# Antibody variants against a bacterial precorrin methylase

The target, precorrin methylase: MIVEFGMGTSLRRGDYTEAAARAVRAALWRNSINLAEYMGVEKGDMRIEVRIACAKPEAVDVAELAGIFPYGQITFAVEKGGLDVERPEGVGKPMVMAQAALIVSLEVLQ

The starting antibody Fv, with VH and VL each numbered sequentially: VH: EVQLLESGGGLVQPGGSLRLSCAASGFTVSTYYMSWVRQAPGKGLEWVSSITAYFGDTYYADSVKGRFTISRDNSKNTLYLQMNSLRAEDTAVYYCARYVISVGSDKTYSEVWGQGTTVTVSS VL: QAVLTQPASLSASPGASASLTCTLRSGIRVGGYNIYWYQQKPGSPPQYLLRYYSDSDKQQGSGVPSRFSGSKDASANAGILLISGLQSEDEADYYCMIFYFTDAVFGGGTKLTVL

Folding the sequences together gives this model.
Amino acid sequence: MIVEFGMGTSLRRGDYTEAAARAVRAALWRNSINLAEYMGVEKGDMRIEVRIACAKPEAVDVAELAGIFPYGQITFAVEKGGLDVERPEGVGKPMVMAQAALIVSLEVLQ
Amino acid sequence: EVQLLESGGGLVQPGGSLRLSCAASGFTVSTYYMSWVRQAPGKGLEWVSSITAYFGDTYYADSVKGRFTISRDNSKNTLYLQMNSLRAEDTAVYYCARYVISVGSDKTYSEVWGQGTTVTVSS
Amino acid sequence: QAVLTQPASLSASPGASASLTCTLRSGIRVGGYNIYWYQQKPGSPPQYLLRYYSDSDKQQGSGVPSRFSGSKDASANAGILLISGLQSEDEADYYCMIFYFTDAVFGGGTKLTVL
Repeated sequence: MIVEFGMGTSLRRGDYTEAAARAVRAALWRNSINLAEYMGVEKGDMRIEVRIACAKPEAVDVAELAGIFPYGQITFAVEKGGLDVERPEGVGKPMVMAQAALIVSLEVLQ
Repeated sequence: EVQLLESGGGLVQPGGSLRLSCAASGFTVSTYYMSWVRQAPGKGLEWVSSITAYFGDTYYADSVKGRFTISRDNSKNTLYLQMNSLRAEDTAVYYCARYVISVGSDKTYSEVWGQGTTVTVSS
Repeated sequence: QAVLTQPASLSASPGASASLTCTLRSGIRVGGYNIYWYQQKPGSPPQYLLRYYSDSDKQQGSGVPSRFSGSKDASANAGILLISGLQSEDEADYYCMIFYFTDAVFGGGTKLTVL
């Protein structure tokens, strides 16, 4: 089991799915072991649990996020969290922040 | 309405090149996993190439690696397949598809396929 | 050895049920994979039917009748497409697909004939 964390923002658009995608990408880059190495090293099923926290979980389109991972068995859990920053005097969309955790495990021969 | 329309197929000699296009409407190409799948006459479906949502990582079937390049142009909302060093075995109908890989929710997502464009490689 | 194996043909009567199998090769356990199913009629592009991972993690394609359903047979290491209440329009080629590492892998397809 490998766990990686990331944070992502959508400062201009206030787009929760964009912030989540960036959080996921950051979690992938923090790991010294890339996903291609996971795919090539061990036999069996790979499971990827993607946990996302943001201020509006319902605004995250998990179908778009699934397209980041063409491999493994992916599950998503989106929950309340993040740290949105309001723009001055409420003008425009908030600056959105999302957090992600990637939990990678193998369902093999056990 | 979500639609995919392929174009650019035709007759080409072995060793030649073609570029296929897939114009998308009703959704943004760059936020979905997109794929090319081909079907030789009388044969089954064969995955050719894919490009991932957002970051655009590319993957290829072994049969086309080094000869084909998948790409997209977000300003035109269009997916491309550049095919070089074509061979007779590349003769097929080429489909463009929007895939939904996996979803941990009960929401229904449609994969969308185009009508295909025919590539014939012969002397 | 092919990653996915499907029987080349299957016949069934109108109103009956058809059970189409998609067997994974040894060393790959069906329980860990989403099984995608596609229908293709002559002269038409494939159409997505459904995805099955488990009874709590599955999806029906848009507009696909509920008489199409997915399951798995762990002892046979296979994904199953069940078509109940067969109609003449169900006569088609059926493909299974999985994402295996970075590749999309299709089975060879089953030609379903409704007699």

Every structure and every effect on binding described here comes from computation, not from experiment.

## VH F55->V

Suppose we introduce VH F55->V. What happens to binding?

Prediction: Binding decreases.

In CDR-H2, F55 rests against A21, R25 and I68 on the target's helices. The variant cannot be placed reliably on the target, but valine is plausibly too short to cover this patch. The starting design remains the current lead.

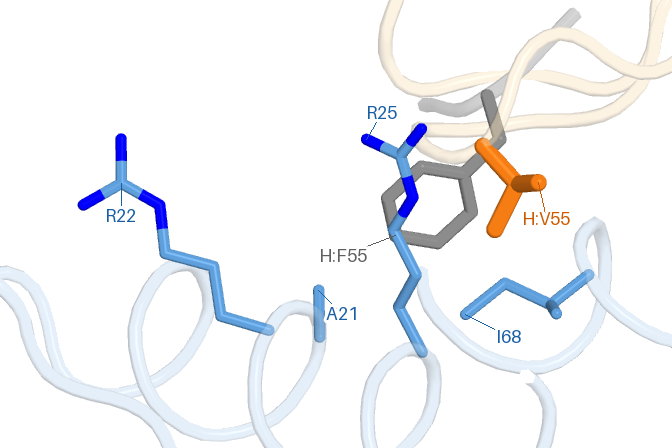
VH F55->V, with the old side chain in gray, the new one in orange and target A21, R22, R25 and I68 in blue. Here and below, any dashes link polar atoms that lie close in one sampled model; the discussion ignores those that don't recur across predictions.

## VH F55->E

Does VH F55->E cost us anything in binding?

Prediction: Yes, binding weakens.

Glutamate might seem a good partner for target R25, but it also brings charge toward the nonpolar target residues A21 and I68. No dependable structure emerges, so that mismatch is only an inference. F55 stays.

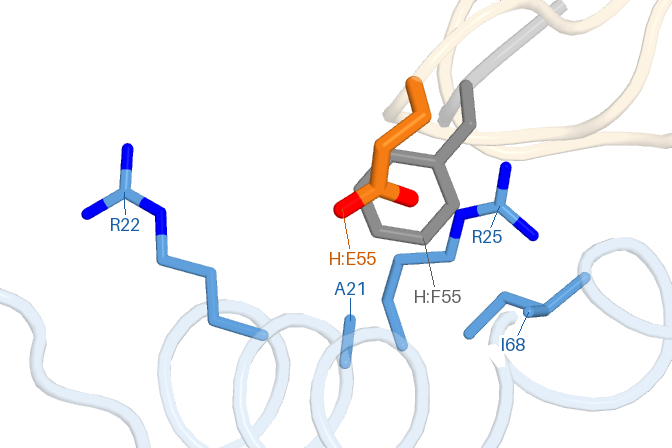
VH F55->E beside target A21, R22, R25 and I68.

## VH D57->V

How would you characterise the effect of VH D57->V?

Prediction: Strongly unfavourable; binding suffers greatly.

D57, also in CDR-H2, forms a salt bridge with target R25. The variant's contacts are uncertain, but valine has no charge to offer arginine, which likely explains the large drop. The current lead keeps its aspartate.

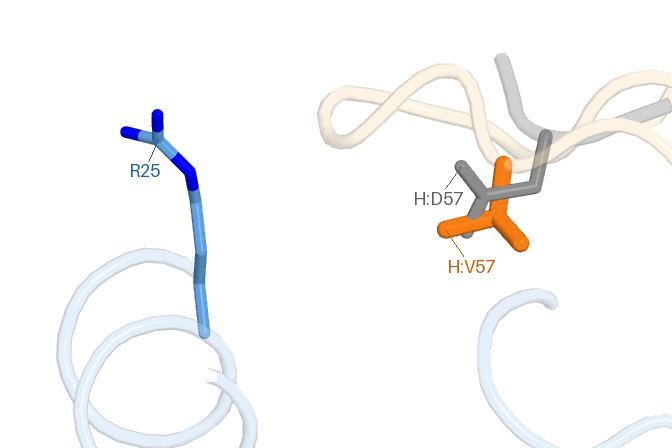
VH D57->V beside target R25.

## VH Y109->L and VL G32->Y

Are VH Y109->L and VL G32->Y worth making together?

Prediction: Probably not; binding is expected to fall.

VH Y109, in CDR-H3, hydrogen-bonds to target D61 and leans on target A63. VL G32, in CDR-L1, only grazes target D45 and Q73. Leucine cannot make that hydrogen bond, and tyrosine may crowd the space around the glycine. The new arrangement is unresolved, and this variant does not separate the two effects. Neither replacement is kept.

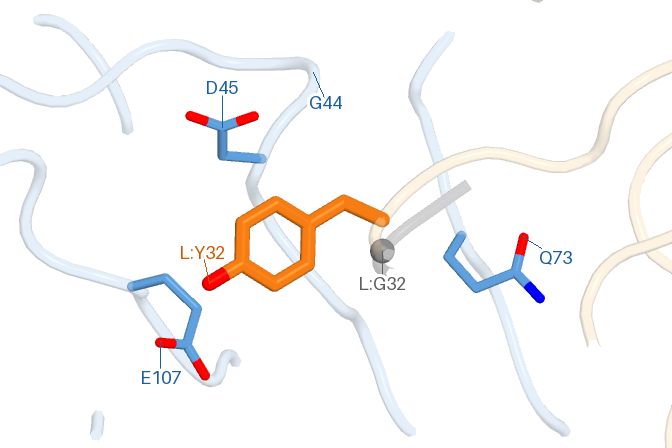
VL G32->Y beside target G44, D45, Q73 and E107.

## VH A53->D and VL F101->V

Is the interaction likely to be reinforced by VH A53->D with VL F101->V?

Prediction: No, it is likely to be severely undermined.

VH A53, in CDR-H2, sits against target G67, their backbones joined by a hydrogen bond. So close an approach may leave no room for a charged group. In CDR-L3, VL F101 touches target M39, which valine might not reach. Without a trustworthy model of the complex, either replacement could be responsible, and both are dropped.

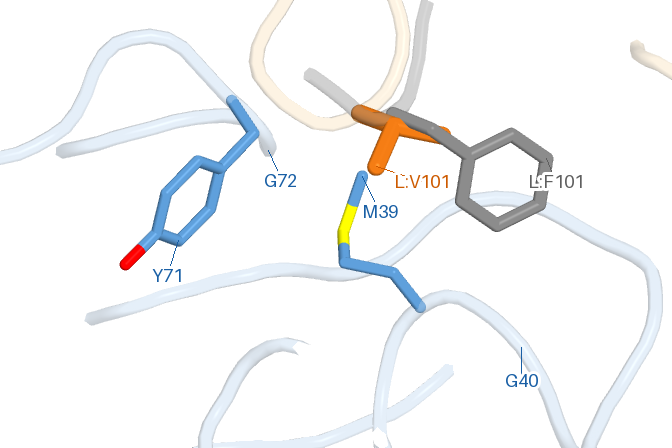
VL F101->V, laid onto the earlier design's pose, beside target M39, G40, Y71 and G72.

## VH F55->V and VL G32->K

What happens to binding if we combine VH F55->V with VL G32->K?

Prediction: Binding decreases.

Lysine could in principle pair with target D45, but the modelling is too uncertain to show this. VH F55->V is already unfavourable alone, so losing the ring on target A21, R25 and I68 may be explanation enough. The current lead is unchanged.

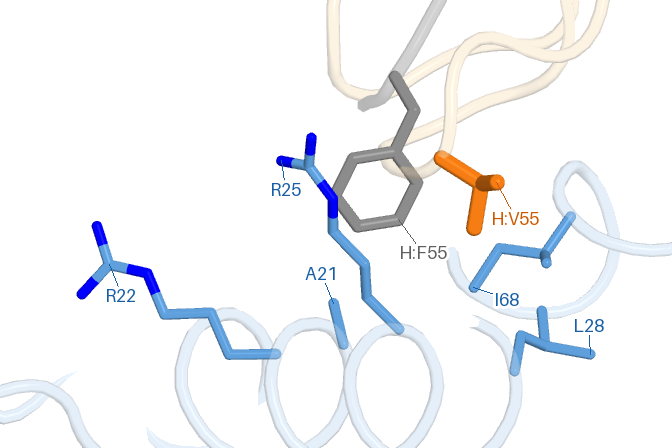
VH F55->V beside target A21, R22, R25, L28 and I68.

## VH Y109->S

Is there a cost in binding to VH Y109->S?

Prediction: Yes, some binding is lost.

Serine keeps a hydroxyl, but probably holds it too far from target D61, and it has no ring to lay on target A63. Its own position is unsettled. The starting design is still the current lead.

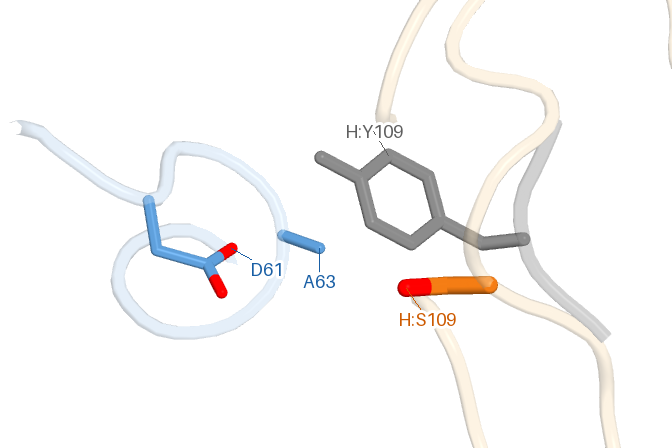
VH Y109->S beside target D61 and A63.

## VH T31->R

How should we describe the effect of VH T31->R?

Prediction: Favourable; binding improves.

In CDR-H1, T31 touches target E64 and hydrogen-bonds to it. Arginine keeps the packing and forms salt bridges with target D15 and E64, so its length and positive charge appear to suit this acidic patch. Elsewhere, VL R29 gains contact with target L109. This variant becomes the current lead.

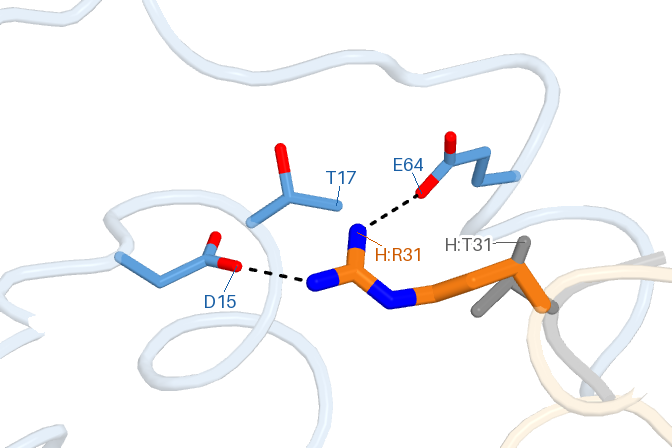
VH T31->R beside target D15, T17 and E64.

## VH Y33->K and VL F101->G

What about VH Y33->K with VL F101->G: worth it?

Prediction: Probably, yes. A gain in binding is expected.

In CDR-H1, lysine preserves the tyrosine's packing on target G67 and P70 and adds a hydrogen bond to the P70 backbone. VL G101 gives up the ring's contacts with target M39 and G40, but its backbone hydrogen-bonds to target Y71. VH K107 also meets target V62, and VL F99 meets target Y71.

Glycine may let its loop settle closer, though neither replacement can be credited alone. Both enter the current lead.

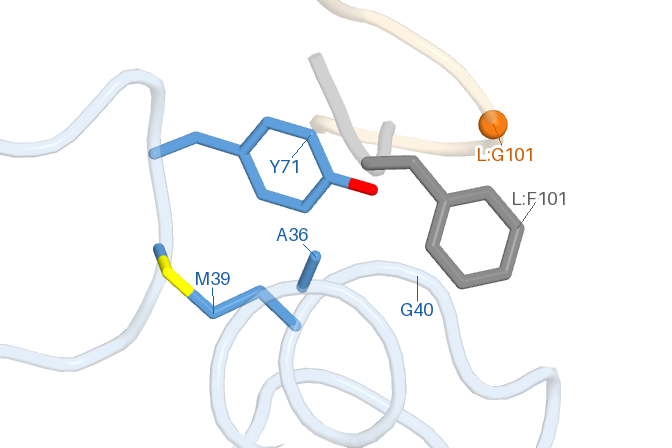
VL F101->G beside target A36, M39, G40 and Y71.

## VH F55->I and VH S105->V

Are VH F55->I and VH S105->V likely to strengthen the interaction?

Prediction: No, they are likely to weaken it.

Isoleucine still reaches target R25 and I68 but loses A21. In CDR-H3, S105 just brushes target V62, and valine there makes no lasting contact. Incomplete cover of the helical patch would fit the other results at VH 55, although VH S105->V may contribute. Neither is carried forward.

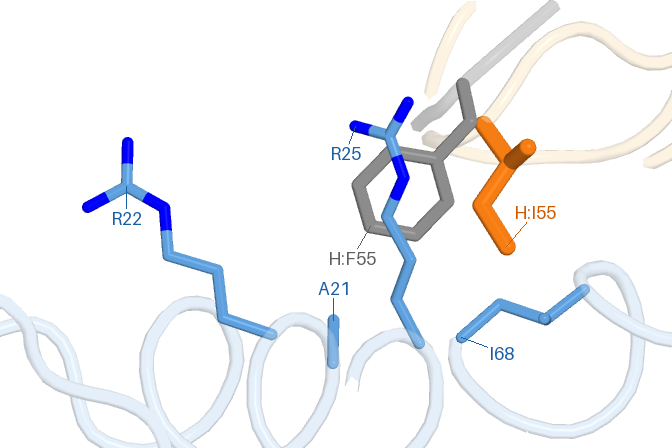
VH F55->I beside target A21, R22, R25 and I68.

## VH Y54->F

If we introduce VH Y54->F, what happens to binding?

Prediction: Binding increases.

This CDR-H2 ring lies against target A21, E64 and I68 before and after, while the hydrogen bond to E64 disappears with the hydroxyl. The contacts alone do not explain the gain; perhaps a less polar ring is easier to bury here. F54 joins the current lead.

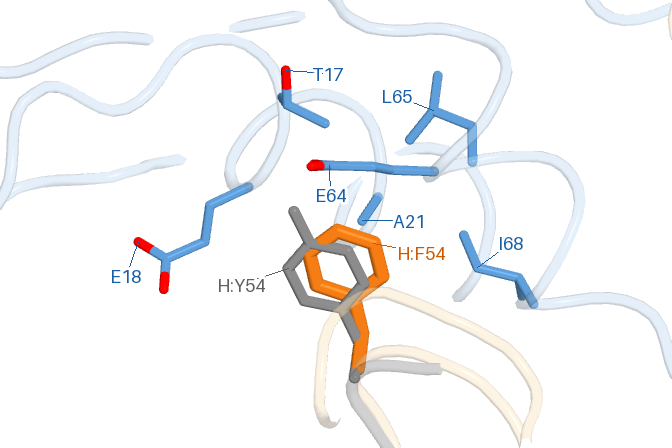
VH Y54->F beside target T17, E18, A21, E64, L65 and I68.

## VH Y32->R and VL Y53->W

Do VH Y32->R and VL Y53->W cost us any binding?

Prediction: No, the variant gains binding.

In CDR-H1, arginine rests on target E64 as tyrosine does, adding positive charge near an acid without a modelled salt bridge. In CDR-L2, tryptophan stays against target Q73 but loses the tyrosine's hydrogen bond to target E107. VH S102 and VL N34 gain hydrogen bonds to target Q73, while VL Y100 leaves target E42.

A better fit around Q73 may outweigh the losses, but the result belongs to the pair. The current lead takes both.

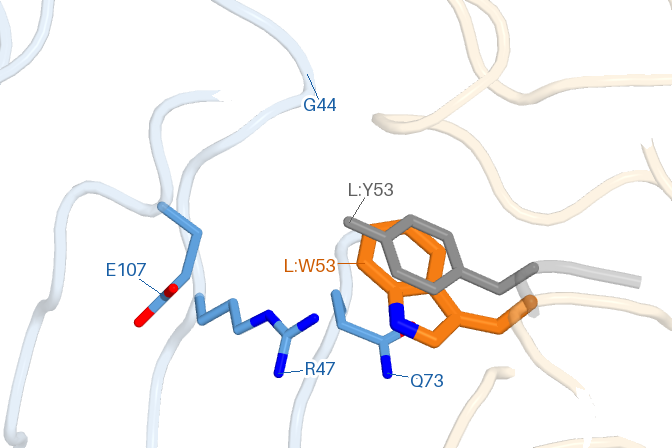
VL Y53->W beside target G44, R47, Q73 and E107.

## VH R32->L and VH T108->W

How would you characterise VH R32->L together with VH T108->W?

Prediction: Neutral; binding is about the same.

Leucine maintains the packing on target E64. In CDR-H3, T108 has no steady contact, and tryptophan only skims target A63. VH Y109 gains packing on target D61 and E64 and a hydrogen bond to D61, while VH S102 loses its bond to target Q73. These shifts may cancel, and the current lead stands.

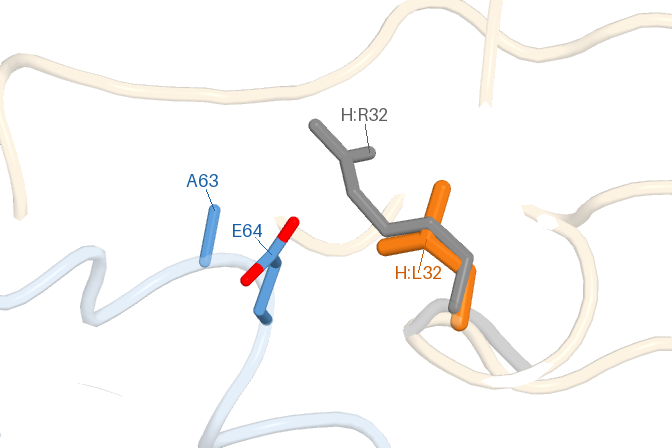
VH R32->L beside target A63 and E64.

## VL F99->L and VL A104->Y

Would VL F99->L with VL A104->Y be worthwhile?

Prediction: Not for binding; little change is expected.

Both lie in CDR-L3. Leucine takes over the contact with target Y71, and neither residue at VL 104 steadily engages the target. VH K33 loses its packing on target P70, and the hydrogen bonds from VH S102 to target Q73 and VL G101 to target Y71 disappear. The contacts do not explain why predicted binding holds. Neither replacement is adopted.

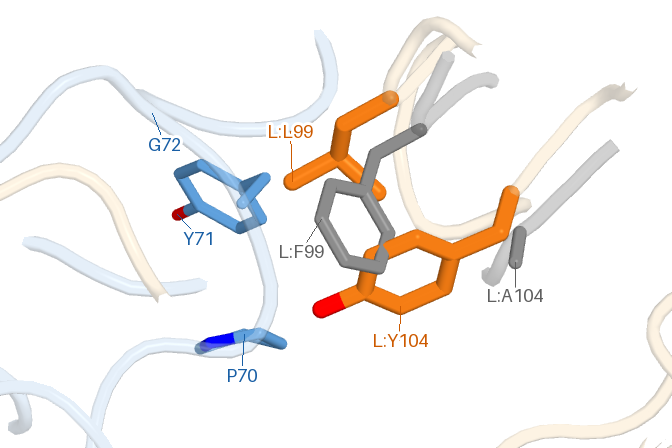
VL F99->L and VL A104->Y beside target P70, Y71 and G72.

## The resulting design

The best design overall: VH: EVQLLESGGGLVQPGGSLRLSCAASGFTVSRRKMSWVRQAPGKGLEWVSSITAFFGDTYYADSVKGRFTISRDNSKNTLYLQMNSLRAEDTAVYYCARYVISVGSDKTYSEVWGQGTTVTVSS VL: QAVLTQPASLSASPGASASLTCTLRSGIRVGGYNIYWYQQKPGSPPQYLLRYWSDSDKQQGSGVPSRFSGSKDASANAGILLISGLQSEDEADYYCMIFYGTDAVFGGGTKLTVL

It carries VH T31->R, Y32->R, Y33->K and Y54->F, with VL Y53->W and F101->G. Its predicted binding is far better than that of the start, and its interface is modelled with confidence.

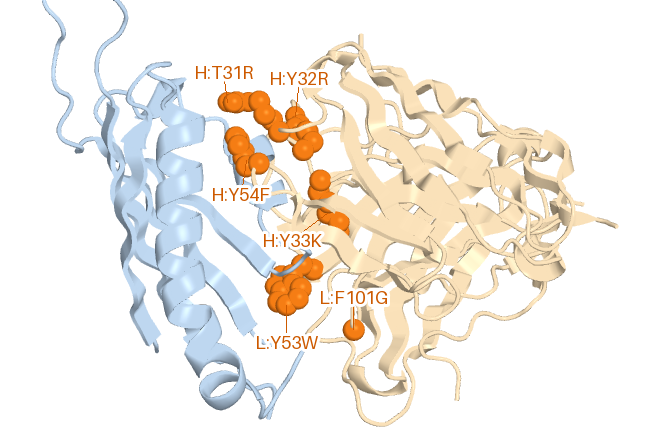
The whole final complex, with the target in pale blue, the binder in pale orange and the side chains that differ from the start as orange spheres.

## What does this target want from a binder?

On the target's helices, the predictions favour phenylalanines at VH 54 and 55 over target A21 and I68, flanked by complementary charges: VH D57 for target R25, and VH R31 for target D15 and E64. Small VH A53 meets the backbone of target G67, VH K33 reaches that of target P70, and VH Y109 covers target A63.

Around target Y71 and Q73, the favoured design uses the backbone of VL G101, nonpolar packing from VL F99 and W53, and hydrogen bonds from VH S102, VL N34 and VL D57. Leucine appears tolerated at VH 32 and VL 99, though each is seen only in a paired variant.

The predictions argue against smaller or acidic residues at VH 55, removing the charge at VH 57, and shortening VH 109. Aspartate at VH 53 also looks risky, although its effect is never isolated.